The target is an ABC transporter domain-containing protein from Bacteroidales, and the sequence used here may cover just one domain of it. The binding site is a surface of helices, strands and loops, where aromatic and other nonpolar side chains lie alongside positively charged ones.

Target sequence: MIKMENISYGYNPKLPIFNNISLEIGNGIYGLLGENGVGKTTLMHLFCGLLFPWKGECSIDGMNPAKREPAVLSHYFFLPEEMQMPSESISAFATRHSAFYPHFNHKEFEQNLEELKIDRKQKLSAISYGQQKKAMLAYAFALHTPLLILDEPTNGLDITSRQALKRIISRSIDDDSTLLISTHQAHDFEKLLDHLIILGESEVLLNRSLDEISQRLLFARTDSLPENSIYSEQELPGYFSVLPNEEEEENTPDIELLYKAMLQVPEKIKSMFK

The starting design is a helical minibinder of 67 residues: MDLKQILKNAERQLKNLEEGYKELQKLMSKNYSKKQAKEDEKKLKKSKEYKELKKVIKKLKKIIDNQ

The two are predicted to dock like this:
């Protein structure tokens, strides 16, 4: 479980990125949504103890990552959106770096490489950005760290590779672990996510399970604009709307529509979870 | 496997812990400083896992030197 308690941080003390924010992340698959520049990478770096808060504390399963102890640093893995890759193969990379991770599974690593169609002998610096990302994903999911953080993991992947990634996620993430996916393309992960975090400027706008979201909100297509609409988009024909789920109807949240609603009418959405 | 090969494997693992650790942190953040890397290395060298591996390496060298 990740806990952030009253975290303040920024580049300039007069212009904080975060001011006294609190956030809890349990086990399961979490989507972290927010516009570019809102602080998603800053938040992830605070979780990783790569940035040090002005005030407040962060813990990962009771350990403070800002202390930079090997026990907490080996407890998670962070795959950033872009990396400057070394001039070695993914197999050589894994041999050198997996020593730090006590649960690395070589068989799963090889299986992941095969499913993502990565040649384990090619140098990481000599292959495309998309192939580098797939190679690193193959490695990351083989580490079996209790916390795995992925920054824009589908950027640069084709449809078949995204399907392979979903299979790897399903196989690799269990009840005792956390996968945090930072993305602005929530559509790629809609059927995979258990929880949704929406980050706004200087605040956490939403942190709810999809079950809670479906219990409180209804996502419906109608011919006319509903009178009880919280947020609507005109479709041709009709409307796609976020409504109160007063009758507790079964429905599947549309994460893109929810995200747009949260940007446009955040206080209305927030009031539904009280 | 003979004792000299076991020692080489242990020394390789120790080197991988020391060098790989810092390289991974640099990959995670472009702003990972040399100062932070030195501090992280000090904490790694105080860890139980690192100290135990160092002890194993010392024992193997002593046994091999007595052959």
């Amino acid at each position: 479980m990740i806990k952030m308690e009253n975290i303040s941080y920024g580049y300039n003390p007069k212009l904080p990125i975060f001011n006294n924010i609190s956030l809890e992340i349990g086990n399961g698959i979490y989507g972290l949504l927010g516009e570019n520049g809102v602080g998603k990478t800053t938040l992830m770096h605070l979780f990783c103890g790569l940035l040090f808060p002005w005030k407040g504390e962060c813990s990962i399963d009771g350990m403070n990552p800002a202390k930079r102890e090997p026990a907490v640093l080996s407890h998670y893995f962070f795959l950033p959106e872009e990396m400057q890759m070394p001039s070695e193969s993914i197999s050589a990379f894994a041999t050198r770096h997996s020593a730090f991770y006590p649960h690395f599974n070589h068989k799963e690593f090889e299986q992941n490489l095969e499913e993502l169609k990565i040649d384990r002998k090619q140098k990481l610096s000599a292959i495309s950005y998309g192939q580098q990302k797939k190679a690193m994903l193959a490695y990351a999911f083989a580490l079996h760290t209790p916390l795995l953080i992925l920054d824009e993991p589908t950027n640069g992947l084709d449809i078949t590779s995204r399907q392979a990634l979903k299979r790897i996620i399903s196989r690799s993430i269990d009840d005792d672990s956390t996968l945090l996916i930072s993305t602005h393309q929530a559509h790629d992960f809609e059927k995979l996510l258990d929880h949704l975090i929406i980050l706004g400027e200087s605040e956490v706008l939403l942190n709810r399970s999809l079950d809670e979201i479906s219990q409180r909100l209804l996502f419906a297509r109608t011919d006319s604009l509903p009178e009880n609409s919280i947020y609507s988009e005109q479709e041709l024909p009709g409307y796609f709307s976020v409504l109160p789920n007063e009758e507790e109807e079964e429905n599947t949240p549309d994460i893109e529509l929810l995200y747009k609603a949260m940007l446009q009418v955040p206080e209305k959405i927030k009031s539904m979870f009280k | 496997m003979d004792l000299k090969q076991i020692l080489k494997n242990a020394e390789r693992q120790l080197k991988n812990l020391e060098e790989g650790y810092k390289e991974l942190q640099k990959l995670m953040s472009k702003n990972y400083s040399k100062k932070q890397a030195k501090e992280d290395e000090k904490k790694l060298k105080k860890s139980k896992e690192y100290k135990e591996l160092k002890k194993v390496i010392k024992k193997l060298k002593k046994i091999i030197d007595n052959q």

The binder's first helix lies across target residues F77, F93, R96 and F100, while its second helix meets the target's K67, R68 and P70. All structures and outcomes here are computed predictions, and none is a laboratory measurement. Each mutant is made from, and compared with, the best design so far, called the baseline.

## M28H

Binder residue M28, at the end of the first helix, rests against the target's F77 and F78. What happens when it becomes histidine?

The mutant is predicted to bind much more weakly, and the change is dropped. The calculation no longer places the binder reliably, so there are no new contacts to inspect. A rigid, polar ring is probably a poor substitute for a flexible, nonpolar chain beside two phenylalanines.

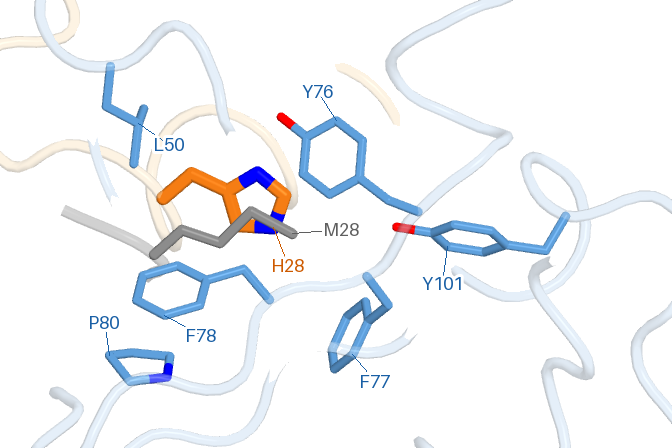
M28H near target residues F77, F78 and Y101, with the old side chain in gray, the new one in orange and the target's residues in blue. These views use one predicted model apiece and draw its polar contacts as dashes; the discussion ignores those that don't recur across predictions.

## Y21P

In the binder's first helix, Y21 touches the target's L73 and F100. How does proline fare there?

It is strongly disfavored by the calculation, and the baseline stays. No dependable arrangement of the complex emerges. Proline lacks the backbone NH needed for a helical hydrogen bond, so it likely distorts the main contact helix as well as removing a large packing surface.

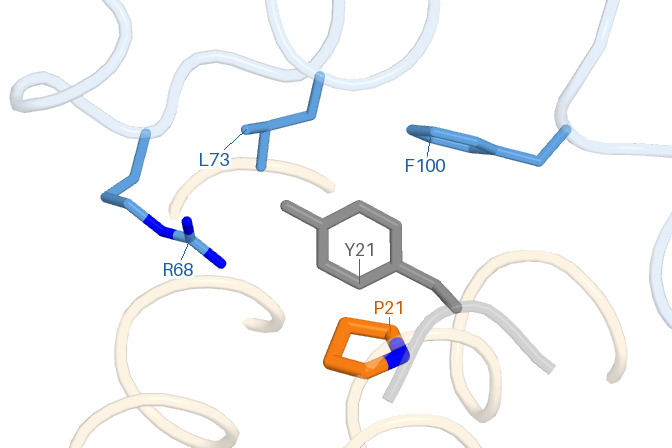
Y21P, overlaid on the baseline's pose, with target residues R68, L73 and F100.

## Q36E

Q36, in the binder's second helix, only grazes the target's F52 and R68. What follows from giving it a negative charge as glutamate?

The change is expected to reduce affinity and is not kept. E36 brushes the same residues and the target's L50, with no salt bridge to R68. Elsewhere, binder Q25 loses its hydrogen bond to R68, binder L27 trades the target's F93 for P86, and binder M28 trades F78 for L79 and P80. The cost may come from this rearrangement along the first helix.

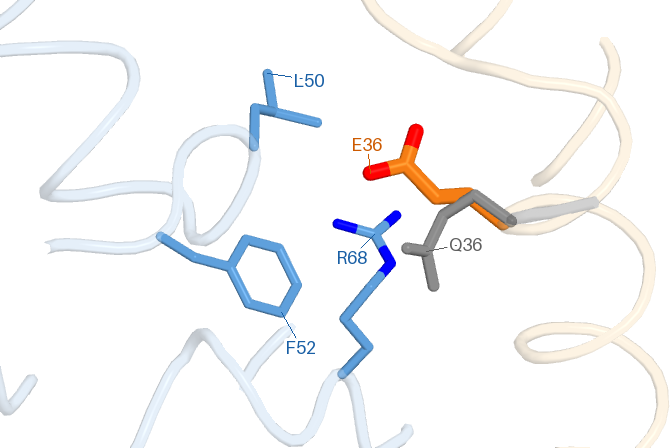
Q36E beside target residues L50, F52 and R68.

## M28K

Lysine is long and flexible, like methionine. What if it replaces the binder's M28 against the target's F77 and F78?

A large loss of affinity is predicted, so methionine remains. The binder's position again becomes uncertain. Taken with M28H, this suggests that the aromatic patch is a poor home for polar or charged groups, which must shed water to enter it.

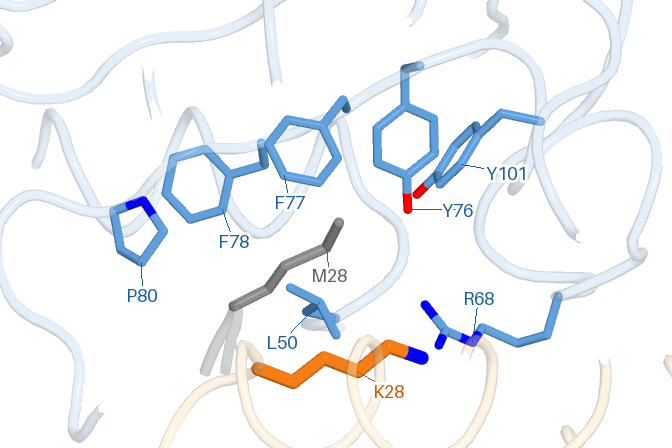
M28K, overlaid on the baseline's pose, among target residues including Y76, F77, F78 and Y101.

## N16D/Y21F

On the binder's first helix, N16 lies against the target's R96, and Y21 against L73 and F100. What is the effect of making the first acidic and removing the hydroxyl from the second?

This mutant is predicted to bind more tightly and becomes the baseline. D16 and F21 keep the same partners, while binder L24 loses contact with the target's H97. Aspartate may complement the charge of R96, although no salt bridge appears, and phenylalanine may suit its nonpolar neighbors better. Neither change is tested alone, so the credit cannot be divided.

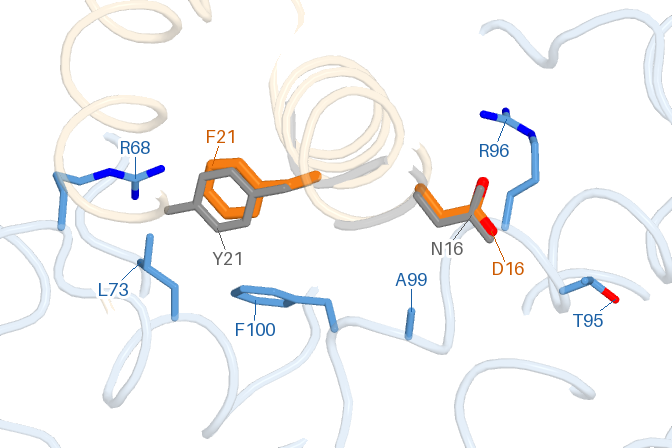
N16D/Y21F with target residues including L73, R96, A99 and F100.

## S29D

The binder's S29 sits in the loop after the first helix and touches the target's L50. How does aspartate compare?

It is predicted to weaken binding greatly, and serine stays. D29 still touches L50, binder L44 picks up the target's P70, and binder Q36 loses F52. These small shifts do not explain so large an effect.

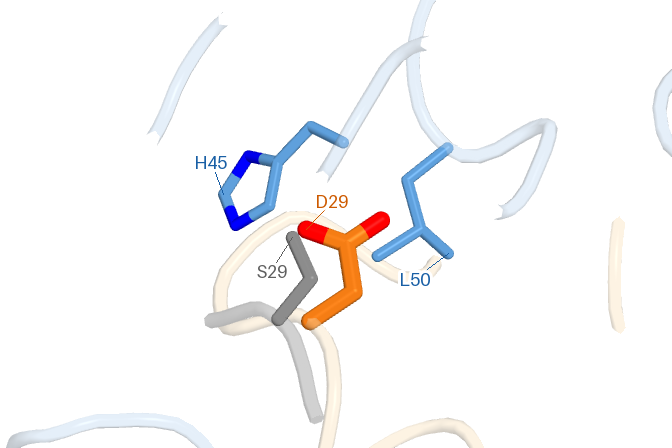
S29D with target residues H45 and L50.

## M28L/K43L

Binder M28 contacts the target's F77 and F78, and K43 in the second helix donates a hydrogen bond to the backbone of the target's K67. What if both become leucine?

The calculation heavily disfavors the pair, and neither is retained. It finds no trustworthy placement for the binder. A leucine side chain cannot make the hydrogen bond at position 43, and its branched shape may fit position 28 less well than methionine. Either change, or both, could be responsible.

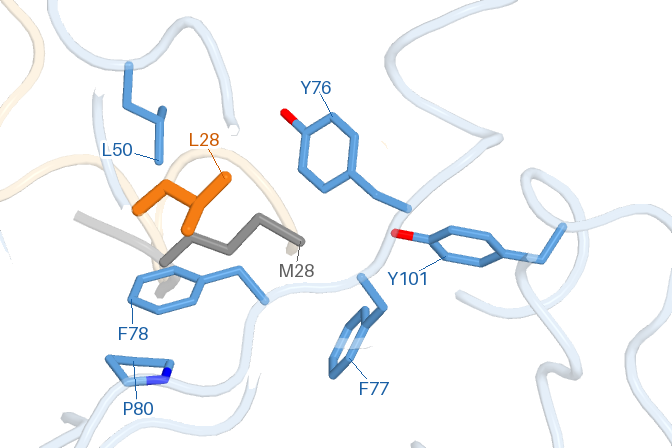
M28L, overlaid on the baseline's pose, near target residues F77, F78 and P80.

## Q25N

Q25, on the binder's first helix, forms a hydrogen bond with the target's R68. Asparagine has the same amide on a chain one carbon shorter, so what does the swap do?

It is expected to reduce affinity sharply, leaving the baseline as it is. The modelled complex is too uncertain to yield contacts. Reach is a plausible explanation, since the shorter side chain may be unable to meet R68 from the same helix position.

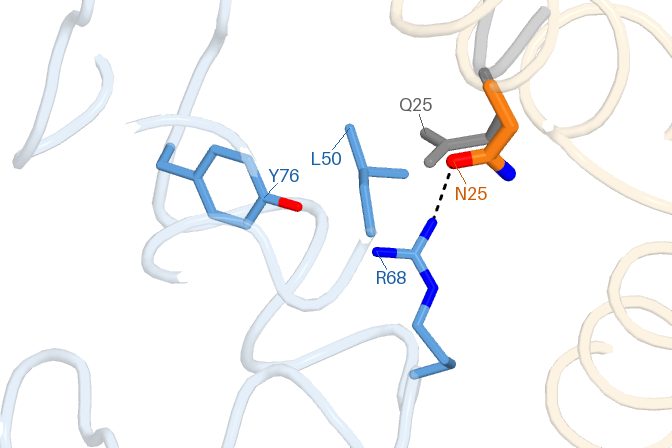
Q25N beside target residues L50, R68 and Y76.

## E23M/L24I/D40S/S47E

In the binder's first helix, E23 forms a salt bridge with the target's R96 but lies near the like-charged E88, and L24 touches the target's F77 and Y101. Binder D40, in the second helix, forms a salt bridge with R68, and S47, in the following loop, meets the target's P70. How do these four changes fare together?

The mutant is predicted to bind far more weakly and is set aside. It has no well-defined position on the target. Removing both salt bridges probably outweighs any relief of repulsion near E88, though the branched isoleucine or the new charge at position 47 could also contribute.

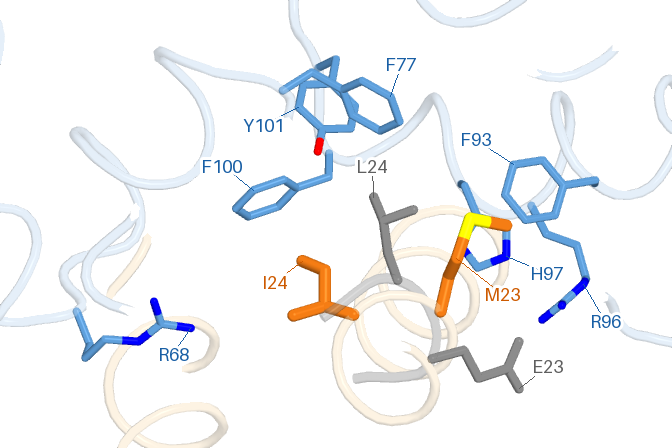
E23M/L24I, overlaid on the baseline's pose, with target residues including F77, R96, H97 and Y101.

## F21W/L27F

Along the binder's first helix, F21 contacts the target's L73 and F100, and L27 contacts F93. What comes of enlarging both side chains?

The pair is strongly disfavored by the calculation and is discarded. The binder cannot be placed with confidence. One or both larger rings may crowd the interface and keep the helix from seating, even with aromatic partners nearby.

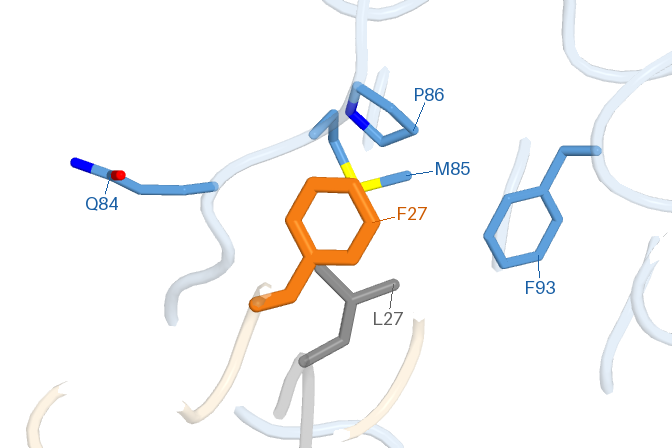
L27F, overlaid on the baseline's pose, with target residues Q84, M85, P86 and F93.

## E49M

E49, in the binder's third helix, has no consistent contact with the target. What does methionine do in its place?

The change is predicted to strengthen binding, and it joins N16D/Y21F in the baseline. M49 reaches the target's F100, and binder L44 settles against P70. Replacing a charged group with a flexible, nonpolar chain likely extends the hydrophobic cluster that binder L17 and F21 already form around F100.

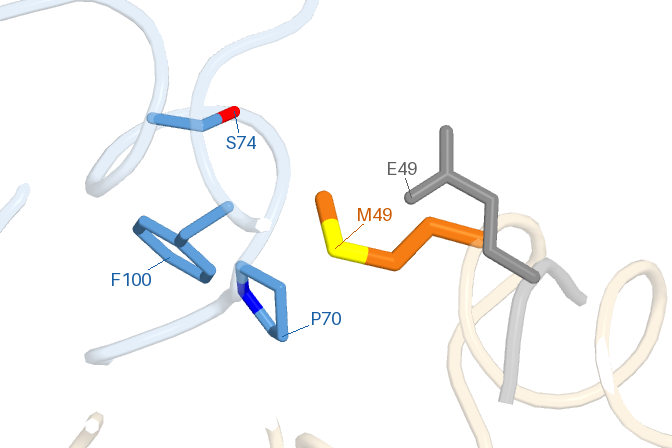
E49M with target residues P70, S74 and F100.

## S29D with M49 present

The binder's loop residue S29 still touches the target's L50. How does aspartate fare on this baseline?

Once more it is expected to reduce affinity greatly, and it is not adopted. D29 stays against L50, while binder L24, L27 and Q36 gain contacts with the target's H97, P86 and R68, respectively. The contacts do not account for the result, and they show that touching more residues need not improve predicted binding.

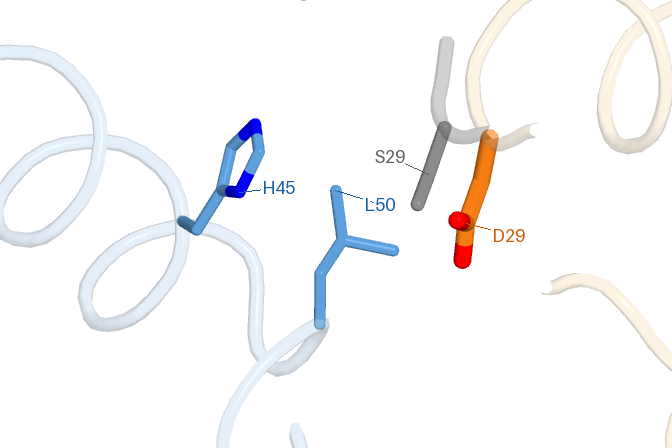
S29D beside the target's H45 and L50.

## Q13K/F21L/S29D/K30P

In the binder's first helix, Q13 just brushes the target's A99, and F21 lies against L73 and F100. In the next loop, S29 touches the target's L50 and K30 has no lasting partner. What happens when all four change?

The combination is expected to enhance affinity, and all four enter the baseline. K13 now rests on A99, L21 keeps F100 but leaves L73, and D29 touches the target's H45 as well as L50. P30 makes no steady contact. Binder E23 and L24 gain contact with the target's H97, while binder G20 loses its backbone hydrogen bond to it.

S29D, twice disfavored alone, is thus accommodated in this company. Proline may reshape the loop and present aspartate to H45, but this is an inference, and no single change can be credited.

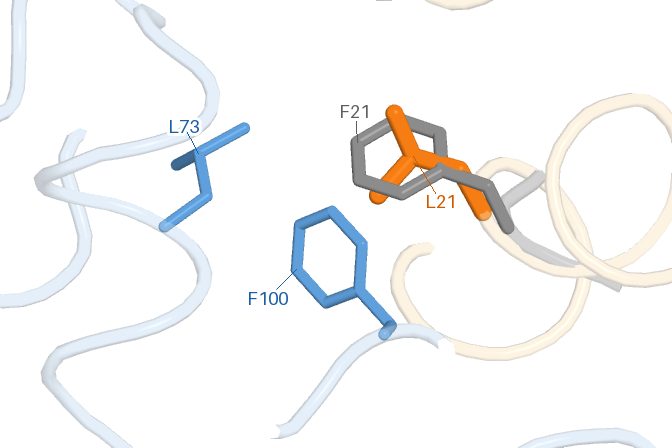
F21L with target residues L73 and F100.

## E23Q/L24I/L27F/D40Q

Binder E23 pairs with the target's R96 and touches H97. Further along the first helix, L24 meets the target's H97 and Y101, and L27 meets M83 and F93, while D40 in the second helix pairs with R68. What results from turning both acids into glutamine and reshaping both leucines?

Binding is predicted to be much weaker, so the baseline stands. No reliable complex is found. As in the earlier mutant that altered E23 and D40, the loss of both salt bridges is a likely cause. However, L24I and L27F also appear only in disfavored combinations and may share the blame.

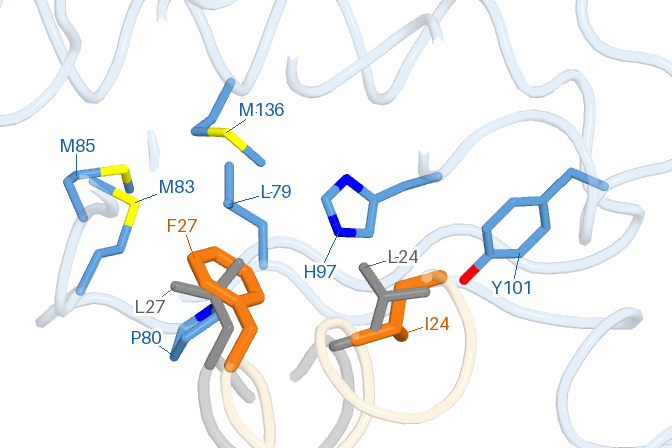
L24I/L27F with target residues including M83, M85, H97 and Y101.

## The resulting design

The best design carries Q13K/N16D/Y21L/S29D/K30P/E49M. It is predicted to bind much more tightly than the starting design, and its interface is modelled with confidence.

Final sequence: MDLKQILKNAERKLKDLEEGLKELQKLMDPNYSKKQAKEDEKKLKKSKMYKELKKVIKKLKKIIDNQ

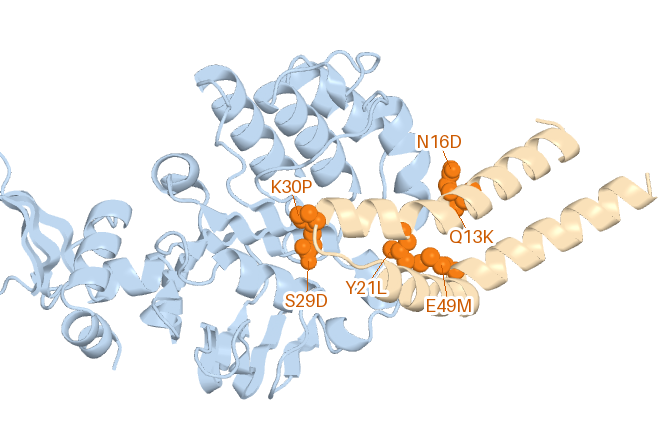
The whole final complex, with the target in pale blue, the binder in pale orange and the side chains that differ from the start as orange spheres.

## What this target wants

The predictions favor a first helix with a nonpolar face: binder L17 and L21 on the target's F100, L24 on H97 and Y101, L27 on M83 and F93, and M28 on F77 and F78. Position 21 need not be aromatic, as both phenylalanine and leucine occur in favored mutants. Methionine at binder position 49 adds to the cluster around F100 and is the only change favored on its own.

Around this core, the favored designs keep polar partners for the target's basic residues. Binder E23 forms a salt bridge with R96, with D16 alongside, while D40 and the long amide of Q25 engage R68, and K43 reaches the backbone of K67.

The predictions argue against histidine or lysine at binder position 28, proline at 21 and a shorter amide at 25. They also disfavor combinations that remove both salt bridges, enlarge positions 21 and 27 together, or put leucine at both 28 and 43. Aspartate at 29 is disfavored as a lone change and appears in a favored design only with Q13K/F21L/K30P.